# Binder substitutions at a loop and helix surface of RuvC

A loop tyrosine stood out at the binding site on RuvC, the bacterial crossover junction endodeoxyribonuclease. The site also took in a helical patch of methionine, arginine and isoleucine, a glycine-rich loop and the C-terminal tail. All structures and outcomes here were computed predictions, unverified by measurement.

Target sequence: MRILGIDPGTGRTGWGVLDKNGGKERMVAYGCFETKANSELVERLELIYKRIGELIDEYKPDEVAVEDLFFATNAKTAMSVGQARGVVLLAGRHKKLPIYSYTPLQVKSAVTGYGKADKKQVELMVVRILGLKETPKPDDAADALAVALTHGSVNSRLKA

Starting binder sequence: DELDEQLEALLPSIETEEEVQELEAEFASKRRILILQLEFLFELVIEAYDAGDEEKYNDAADRFVNVYRRFQRLRRFYRKFLRFRRRFRARNQ

In silico complex, binder last:
């Protein structure tokens, strides 16, 4: 099973692709795309939509996992991430893919076993679980891989 | 008891050798991740102890015990799965 994980944002959107087979998660690809700070919001949202569709066409994931906004630091950040997330959901829906959402708490717990883990600790565990030589850069890509790993864990038939 | 019910429902639904191998791969994946989480939490417990941070120490230790219980539960499931796999392969050979 191939999973596309997304860490949404209007300025930067992280993405990661994992294969789950043979008792091990394998990293296929990761990256981040940015929108120009001086472009209008609707242009940024359109770019996000197009880029997600291109990732789906290129990597042909079976399922999409997106980080859910549960508690934002401020109202402005919450609205921006929510807009980007909505566009990601729409792009996945238009490609007829199942889409799943995970809160930051779910991601932390699934990856580290510790719901109070910080971002660096989550990234450390992403590296350990995937057997990577170094932390994926930028941080948004590592966060997207963590979302994909969470889906692989939660979607397991074993609920131990 | 709830976990035994889950496994008892899952195993009878397996009809092919490919499904047996997929489930075995799921066991291996979950076991590996749980071990990595135990290692991380143990490191966190040691760091909190050395720092004198009693709240973080107690919290990390509680999470370690929780993950360890999940690991032991997975081991019990795996034993049941091995018995099922042996019977399944004998029946379908």

The 93-residue helical minibinder met the target mainly through its second helix. Each variant was built from the best design so far, called the template, and compared with it. All substitutions were in the binder.

## 1. Valine in place of Leu36

Leu36, in the second helix, rested against the target's Arg128 and Ile129. Introducing valine was predicted to lower binding sharply. No reliable pose emerged, perhaps because the shorter side chain could not reach across this patch.

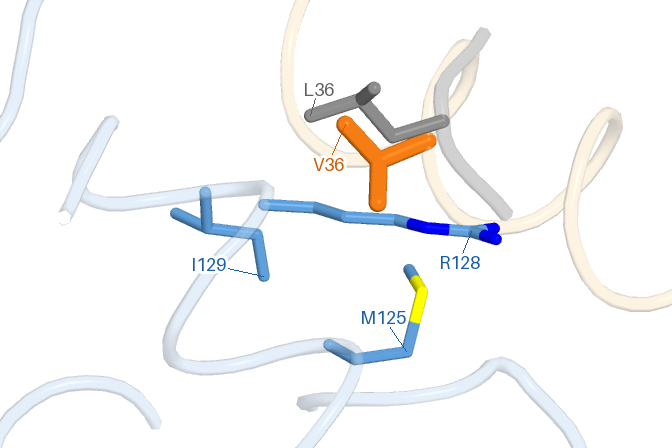
Valine (orange) in place of Leu36 (gray), overlaid on the template's pose, with target Met125, Arg128 and Ile129 (blue). Dashes in these pictures mark polar contacts in a single prediction; the description keeps to bonds found in a majority of the models.

## 2. Leucine in place of Glu26, tyrosine in place of Arg32

Glu26, also in the second helix, engaged the target's tail from Ser156 to Leu158, including a salt bridge to Arg157. Arg32 hydrogen-bonded to the target backbone at Arg128 and Ile129. Versus the template, this variant was predicted to bind far worse. It could not be placed with confidence, and lost polar contacts at either position may have been responsible.

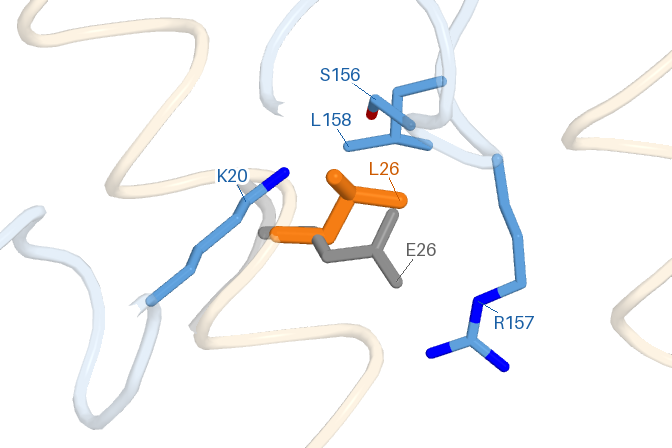
Leucine in place of Glu26, overlaid on the template's pose near target Ser156, Arg157 and Leu158.

## 3. Aspartate in place of Glu26, proline in place of Ile33

Glu26 held the tail, and Ile33 touched target Ile129. After these substitutions, the binder was expected to bind more loosely. Its pose changed, and neither new residue kept a stable contact. Proline may have distorted the helix, although the shorter acid could also have contributed.

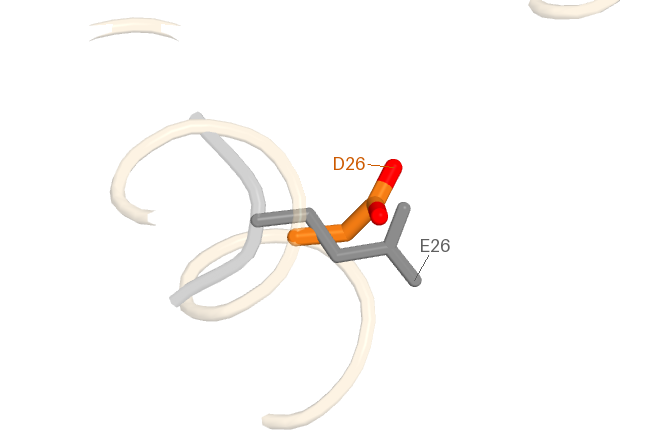
Aspartate in place of Glu26, with the template overlaid on the new pose.

## 4. Methionine in place of Gln6, lysine in place of Phe40

Gln6, in the first helix, touched target Lys159, while Phe40 nestled among target Thr112, Tyr114, Gln121 and Met125. Our model estimated that the pair diminished binding. The binder shifted, disengaging both positions. A charged lysine probably suited the ring's niche poorly, though it was not tested alone.

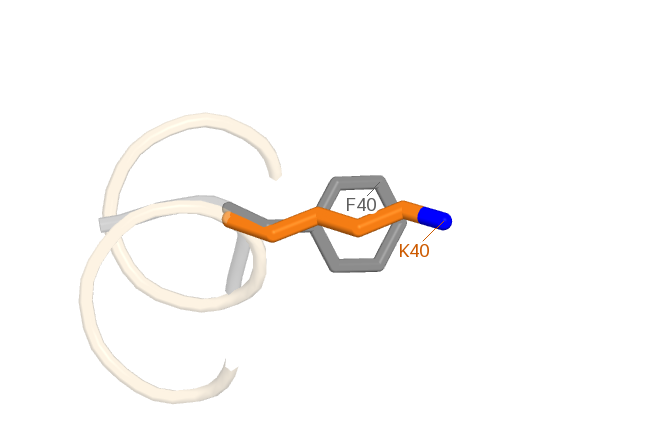
Lysine in place of Phe40, with the template overlaid on the new pose.

## 5. Glutamate in place of Gln6, isoleucine in place of Leu36

Gln6 lay against target Lys159, and Leu36 against target Arg128 and Ile129. These substitutions seemed to leave predicted affinity about where it was, and the template was retained. Glu6 made no lasting contact, while Ile36 kept both partners and added target Met125. That packing may have offset the loss of contacts from binder Arg32 to target Arg128 and binder Phe40 to target Tyr114.

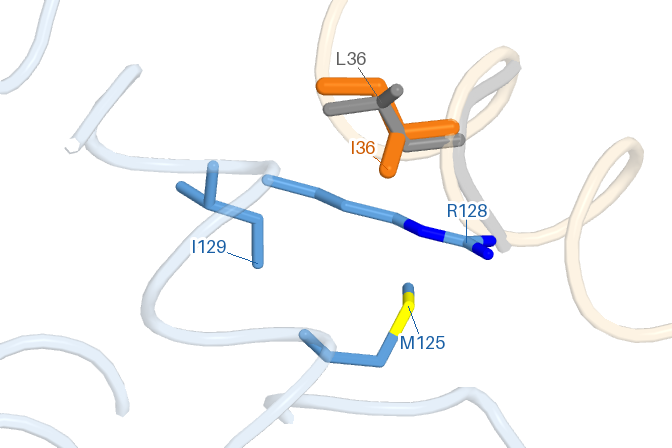
Isoleucine in place of Leu36, with target Met125, Arg128 and Ile129.

## 6. Glutamine in place of Glu26, methionine in place of Leu36

Glu26 paired with target Arg157, and Leu36 covered the helical patch. The binder bearing both substitutions was predicted to underperform the template. It adopted another pose, with neither position engaged. The lost charge and methionine's flexibility were both possible causes.

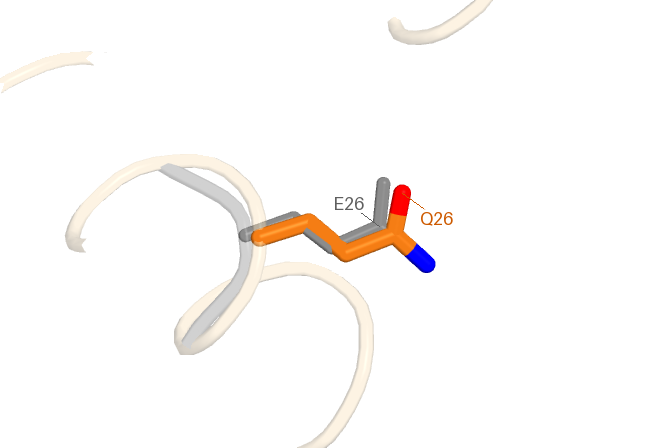
Glutamine in place of Glu26, with the template overlaid on the new pose.

## 7. Valine in place of Glu26, asparagine in place of Ser29

Glu26 bound the tail, while Ser29 touched target Gly23 and hydrogen-bonded to target Glu25. Introducing both substitutions was predicted to raise binding, and this variant became the template. Val26 touched only target Leu158. Asn29 kept serine's contacts and added a hydrogen bond to the Gly23 backbone, plausibly through its longer reach. New salt bridges joined binder Glu22 to target Arg157 and binder Arg32 to target Glu25. Neither substitution could be credited alone.

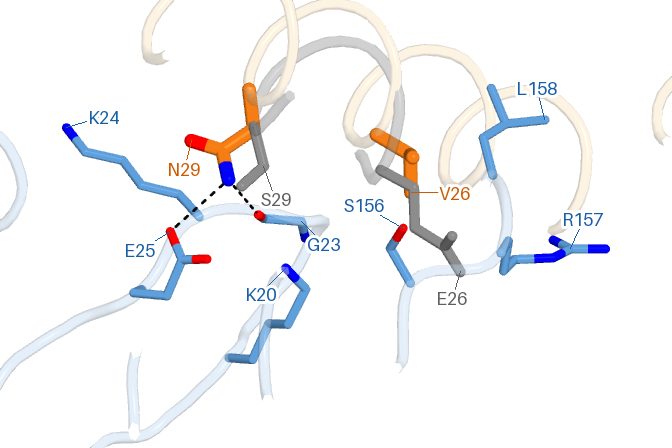
Valine in place of Glu26 and asparagine in place of Ser29, with target Gly23, Glu25, Arg157 and Leu158.

## 8. Tryptophan in place of Phe27

Phe27 leaned on target Leu158. Versus the template, the tryptophan variant was predicted to bind about equally well, and it was not kept. Trp27 made no persistent contact, but binder Leu10 and Glu22 now met Leu158, possibly compensating.

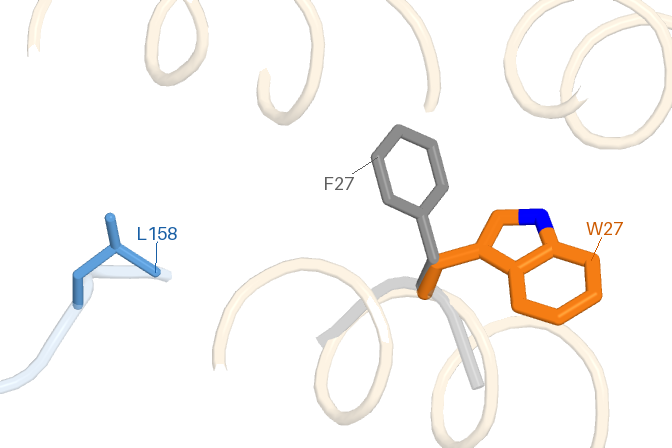
Tryptophan in place of Phe27, with target Leu158.

## 9. Glutamate in place of Leu36

Leu36 contacted target Arg128 and Ile129. After this substitution, the binder was expected to bind much more loosely. The pose changed, and Glu36 found no stable partner. Despite the arginine's positive charge, this patch apparently favored nonpolar packing.

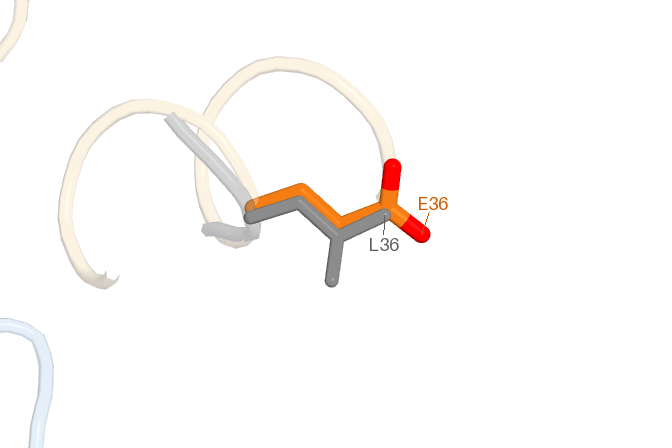
Glutamate in place of Leu36, with the template overlaid on the new pose.

## 10. Leucine in place of Lys30, phenylalanine in place of Gln37

Both original residues hydrogen-bonded from the second helix to the target backbone, Lys30 at Leu158 and Gln37 at Ala110 and Val111. Our model estimated that the pair greatly diminished binding. The binder moved, and both positions lost contact. Neither new side chain could donate those hydrogen bonds, a likely reason for the decline.

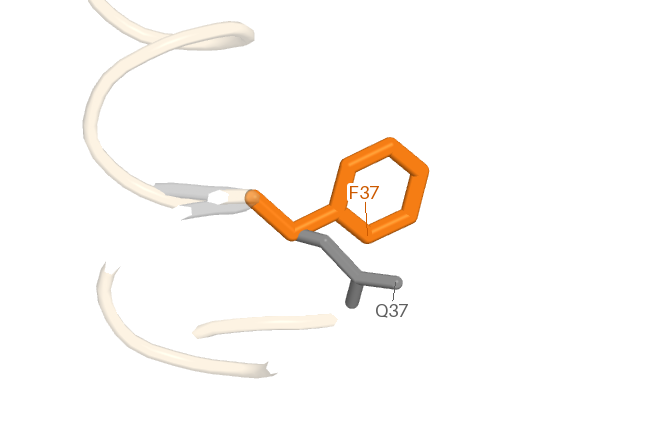
Phenylalanine in place of Gln37, with the template overlaid on the new pose.

## 11. Glutamate in place of Val26, isoleucine in place of Leu36

Val26 touched target Leu158, and Leu36 sat on the helical patch. Together, the substitutions seemed to leave predicted affinity far lower. No dependable pose was found. Glu26 and Ile36 had coexisted without penalty in variant 5, and the contacts did not explain the difference.

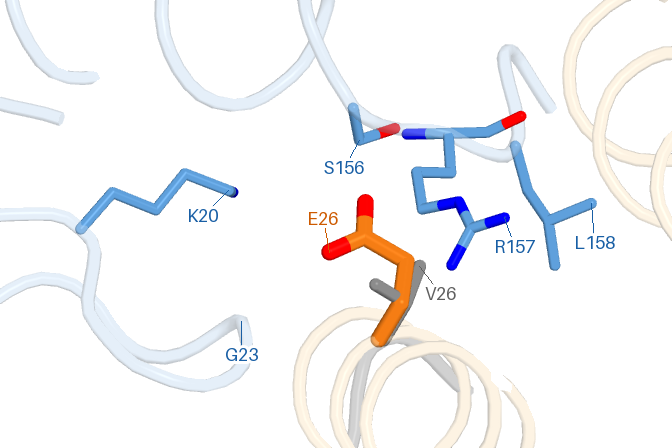
Glutamate in place of Val26, overlaid on the template's pose near target Ser156, Arg157 and Leu158.

## 12. Tyrosine in place of Lys30

Lys30 lay along target Leu158 and hydrogen-bonded to its backbone. The binder bearing tyrosine was predicted to underperform the template by a wide margin. Its placement was uncertain, suggesting that a rigid ring could not stand in for lysine's flexible chain and amine.

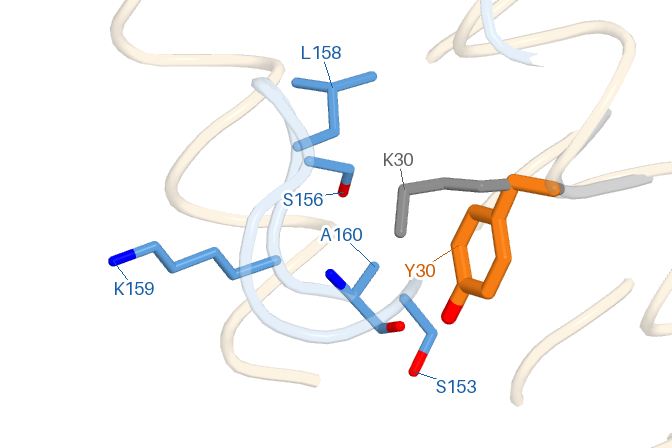
Tyrosine in place of Lys30, overlaid on the template's pose near target Ser156, Leu158 and Lys159.

## 13. Tryptophan in place of Leu23, glutamine in place of Leu36

Leu23 touched target Leu158, while Leu36 met target Arg128 and Ile129. Introducing the pair was predicted to lower binding greatly. Neither new residue held a contact in the altered pose. The result echoed the polar substitution in variant 9, although tryptophan's bulk may also have mattered.

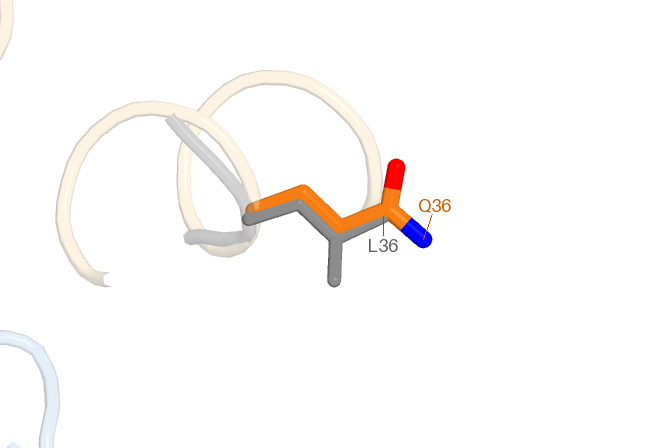
Glutamine in place of Leu36, with the template overlaid on the new pose.

## 14. Methionine in place of Asn29, glutamine in place of Lys30

Asn29 hydrogen-bonded to target Gly23 and Glu25, and Lys30 to target Leu158. Versus the template, this variant was predicted to bind far worse. Met29 touched the same loop residues without hydrogen bonds, and Gln30 only grazed target Ser153. Binder Arg32 also lost its salt bridge. Packing apparently could not replace these polar links.

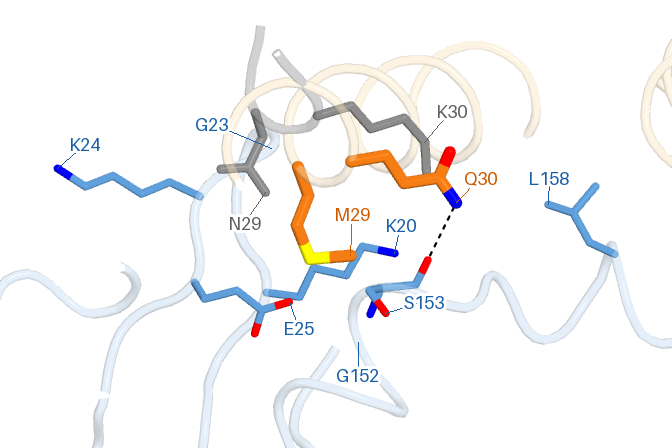
Methionine in place of Asn29 and glutamine in place of Lys30, with target Gly23, Glu25, Ser153 and Leu158.

## 15. Histidine in place of Arg32

Arg32 touched target Lys24, formed a salt bridge with target Glu25 and hydrogen-bonded to the backbone of target Ile129. After this substitution, the binder was expected to bind far more loosely. No pose was convincing. Histidine probably lacked the length and charge to link the target's loop and helix.

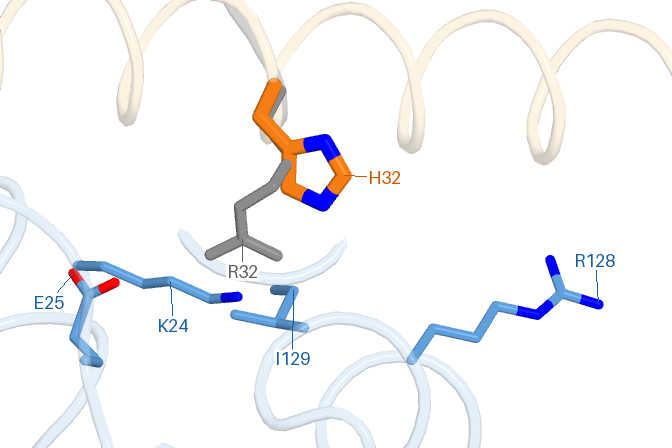
Histidine in place of Arg32, overlaid on the template's pose near target Lys24, Glu25, Arg128 and Ile129.

## 16. Serine in place of Arg63

Arg63, in the third helix, rested on target Tyr114. Our model estimated that serine boosted binding greatly, and this variant became the template. Ser63 only brushed target Gly113 and Tyr114, but binder Val67 now reached Gly113. Removing a bulky, charged side chain may have let the helix settle against this loop.

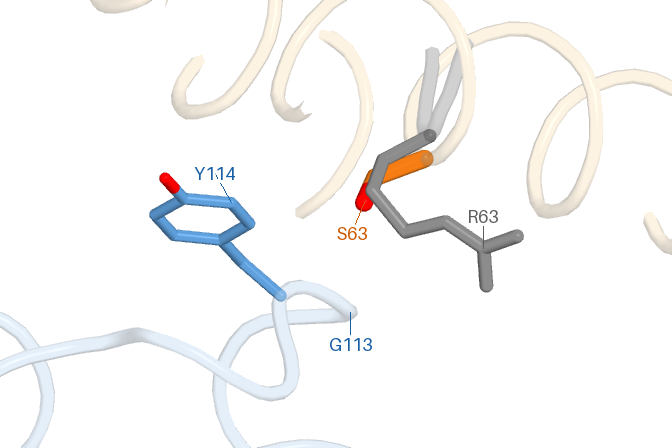
Serine in place of Arg63, with target Gly113 and Tyr114.

## 17. Alanine in place of Pro12, glutamate in place of Val26

Pro12, in the first helix, had no regular target contact, and Val26 touched target Leu158. The pair seemed to leave predicted affinity higher and was kept. Glu26 regained its salt bridge to target Arg157, and binder Arg70 and Leu74 again packed against target Ala160. Ala12 remained off the interface but may have steadied its helix. The two effects could not be separated.

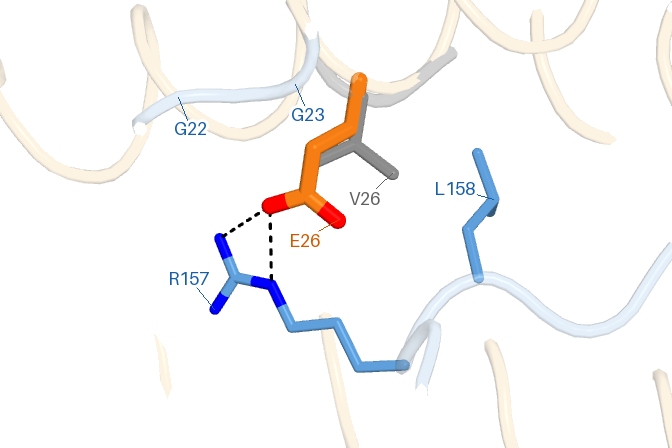
Glutamate in place of Val26, with target Gly22, Gly23, Arg157 and Leu158.

## The best design and the target's preferences

Variant 17 was the best overall and was predicted to bind far better than the start. It carried alanine in place of Pro12, asparagine in place of Ser29 and serine in place of Arg63.

Final sequence: DELDEQLEALLASIETEEEVQELEAEFANKRRILILQLEFLFELVIEAYDAGDEEKYNDAADSFVNVYRRFQRLRRFYRKFLRFRRRFRARNQ

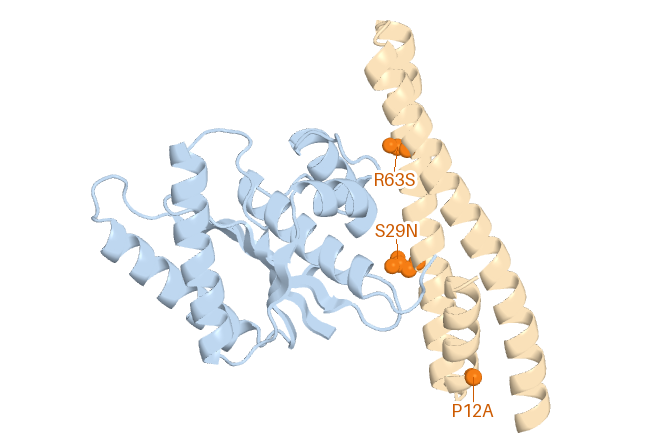
The final complex, with the target pale blue, the binder pale orange and side chains that differ from the start as orange spheres.

The predictions favored a nonpolar center on the binder's second helix, with Ile33 and Leu36 against target Ile129 and Phe40 beside target Tyr114 and Met125. Leucine was the safest choice at position 36, where isoleucine gave mixed results in paired substitutions.

Around that center, they favored polar side chains able to reach the target backbone, namely binder Asn29, Lys30, Arg32 and Gln37. Binder Glu26, Glu43 and Asp59 complemented target Arg157, Arg128 and Lys116, although position 26 also accommodated valine. Facing the tyrosine loop, a small serine at binder position 63 was strongly preferred to arginine.

The clearest changes to avoid were valine or glutamate at position 36, tyrosine at 30 and histidine at 32. Less directly, the paired predictions disfavored proline at 33, lysine at 40 and nonpolar side chains at 29 and 37.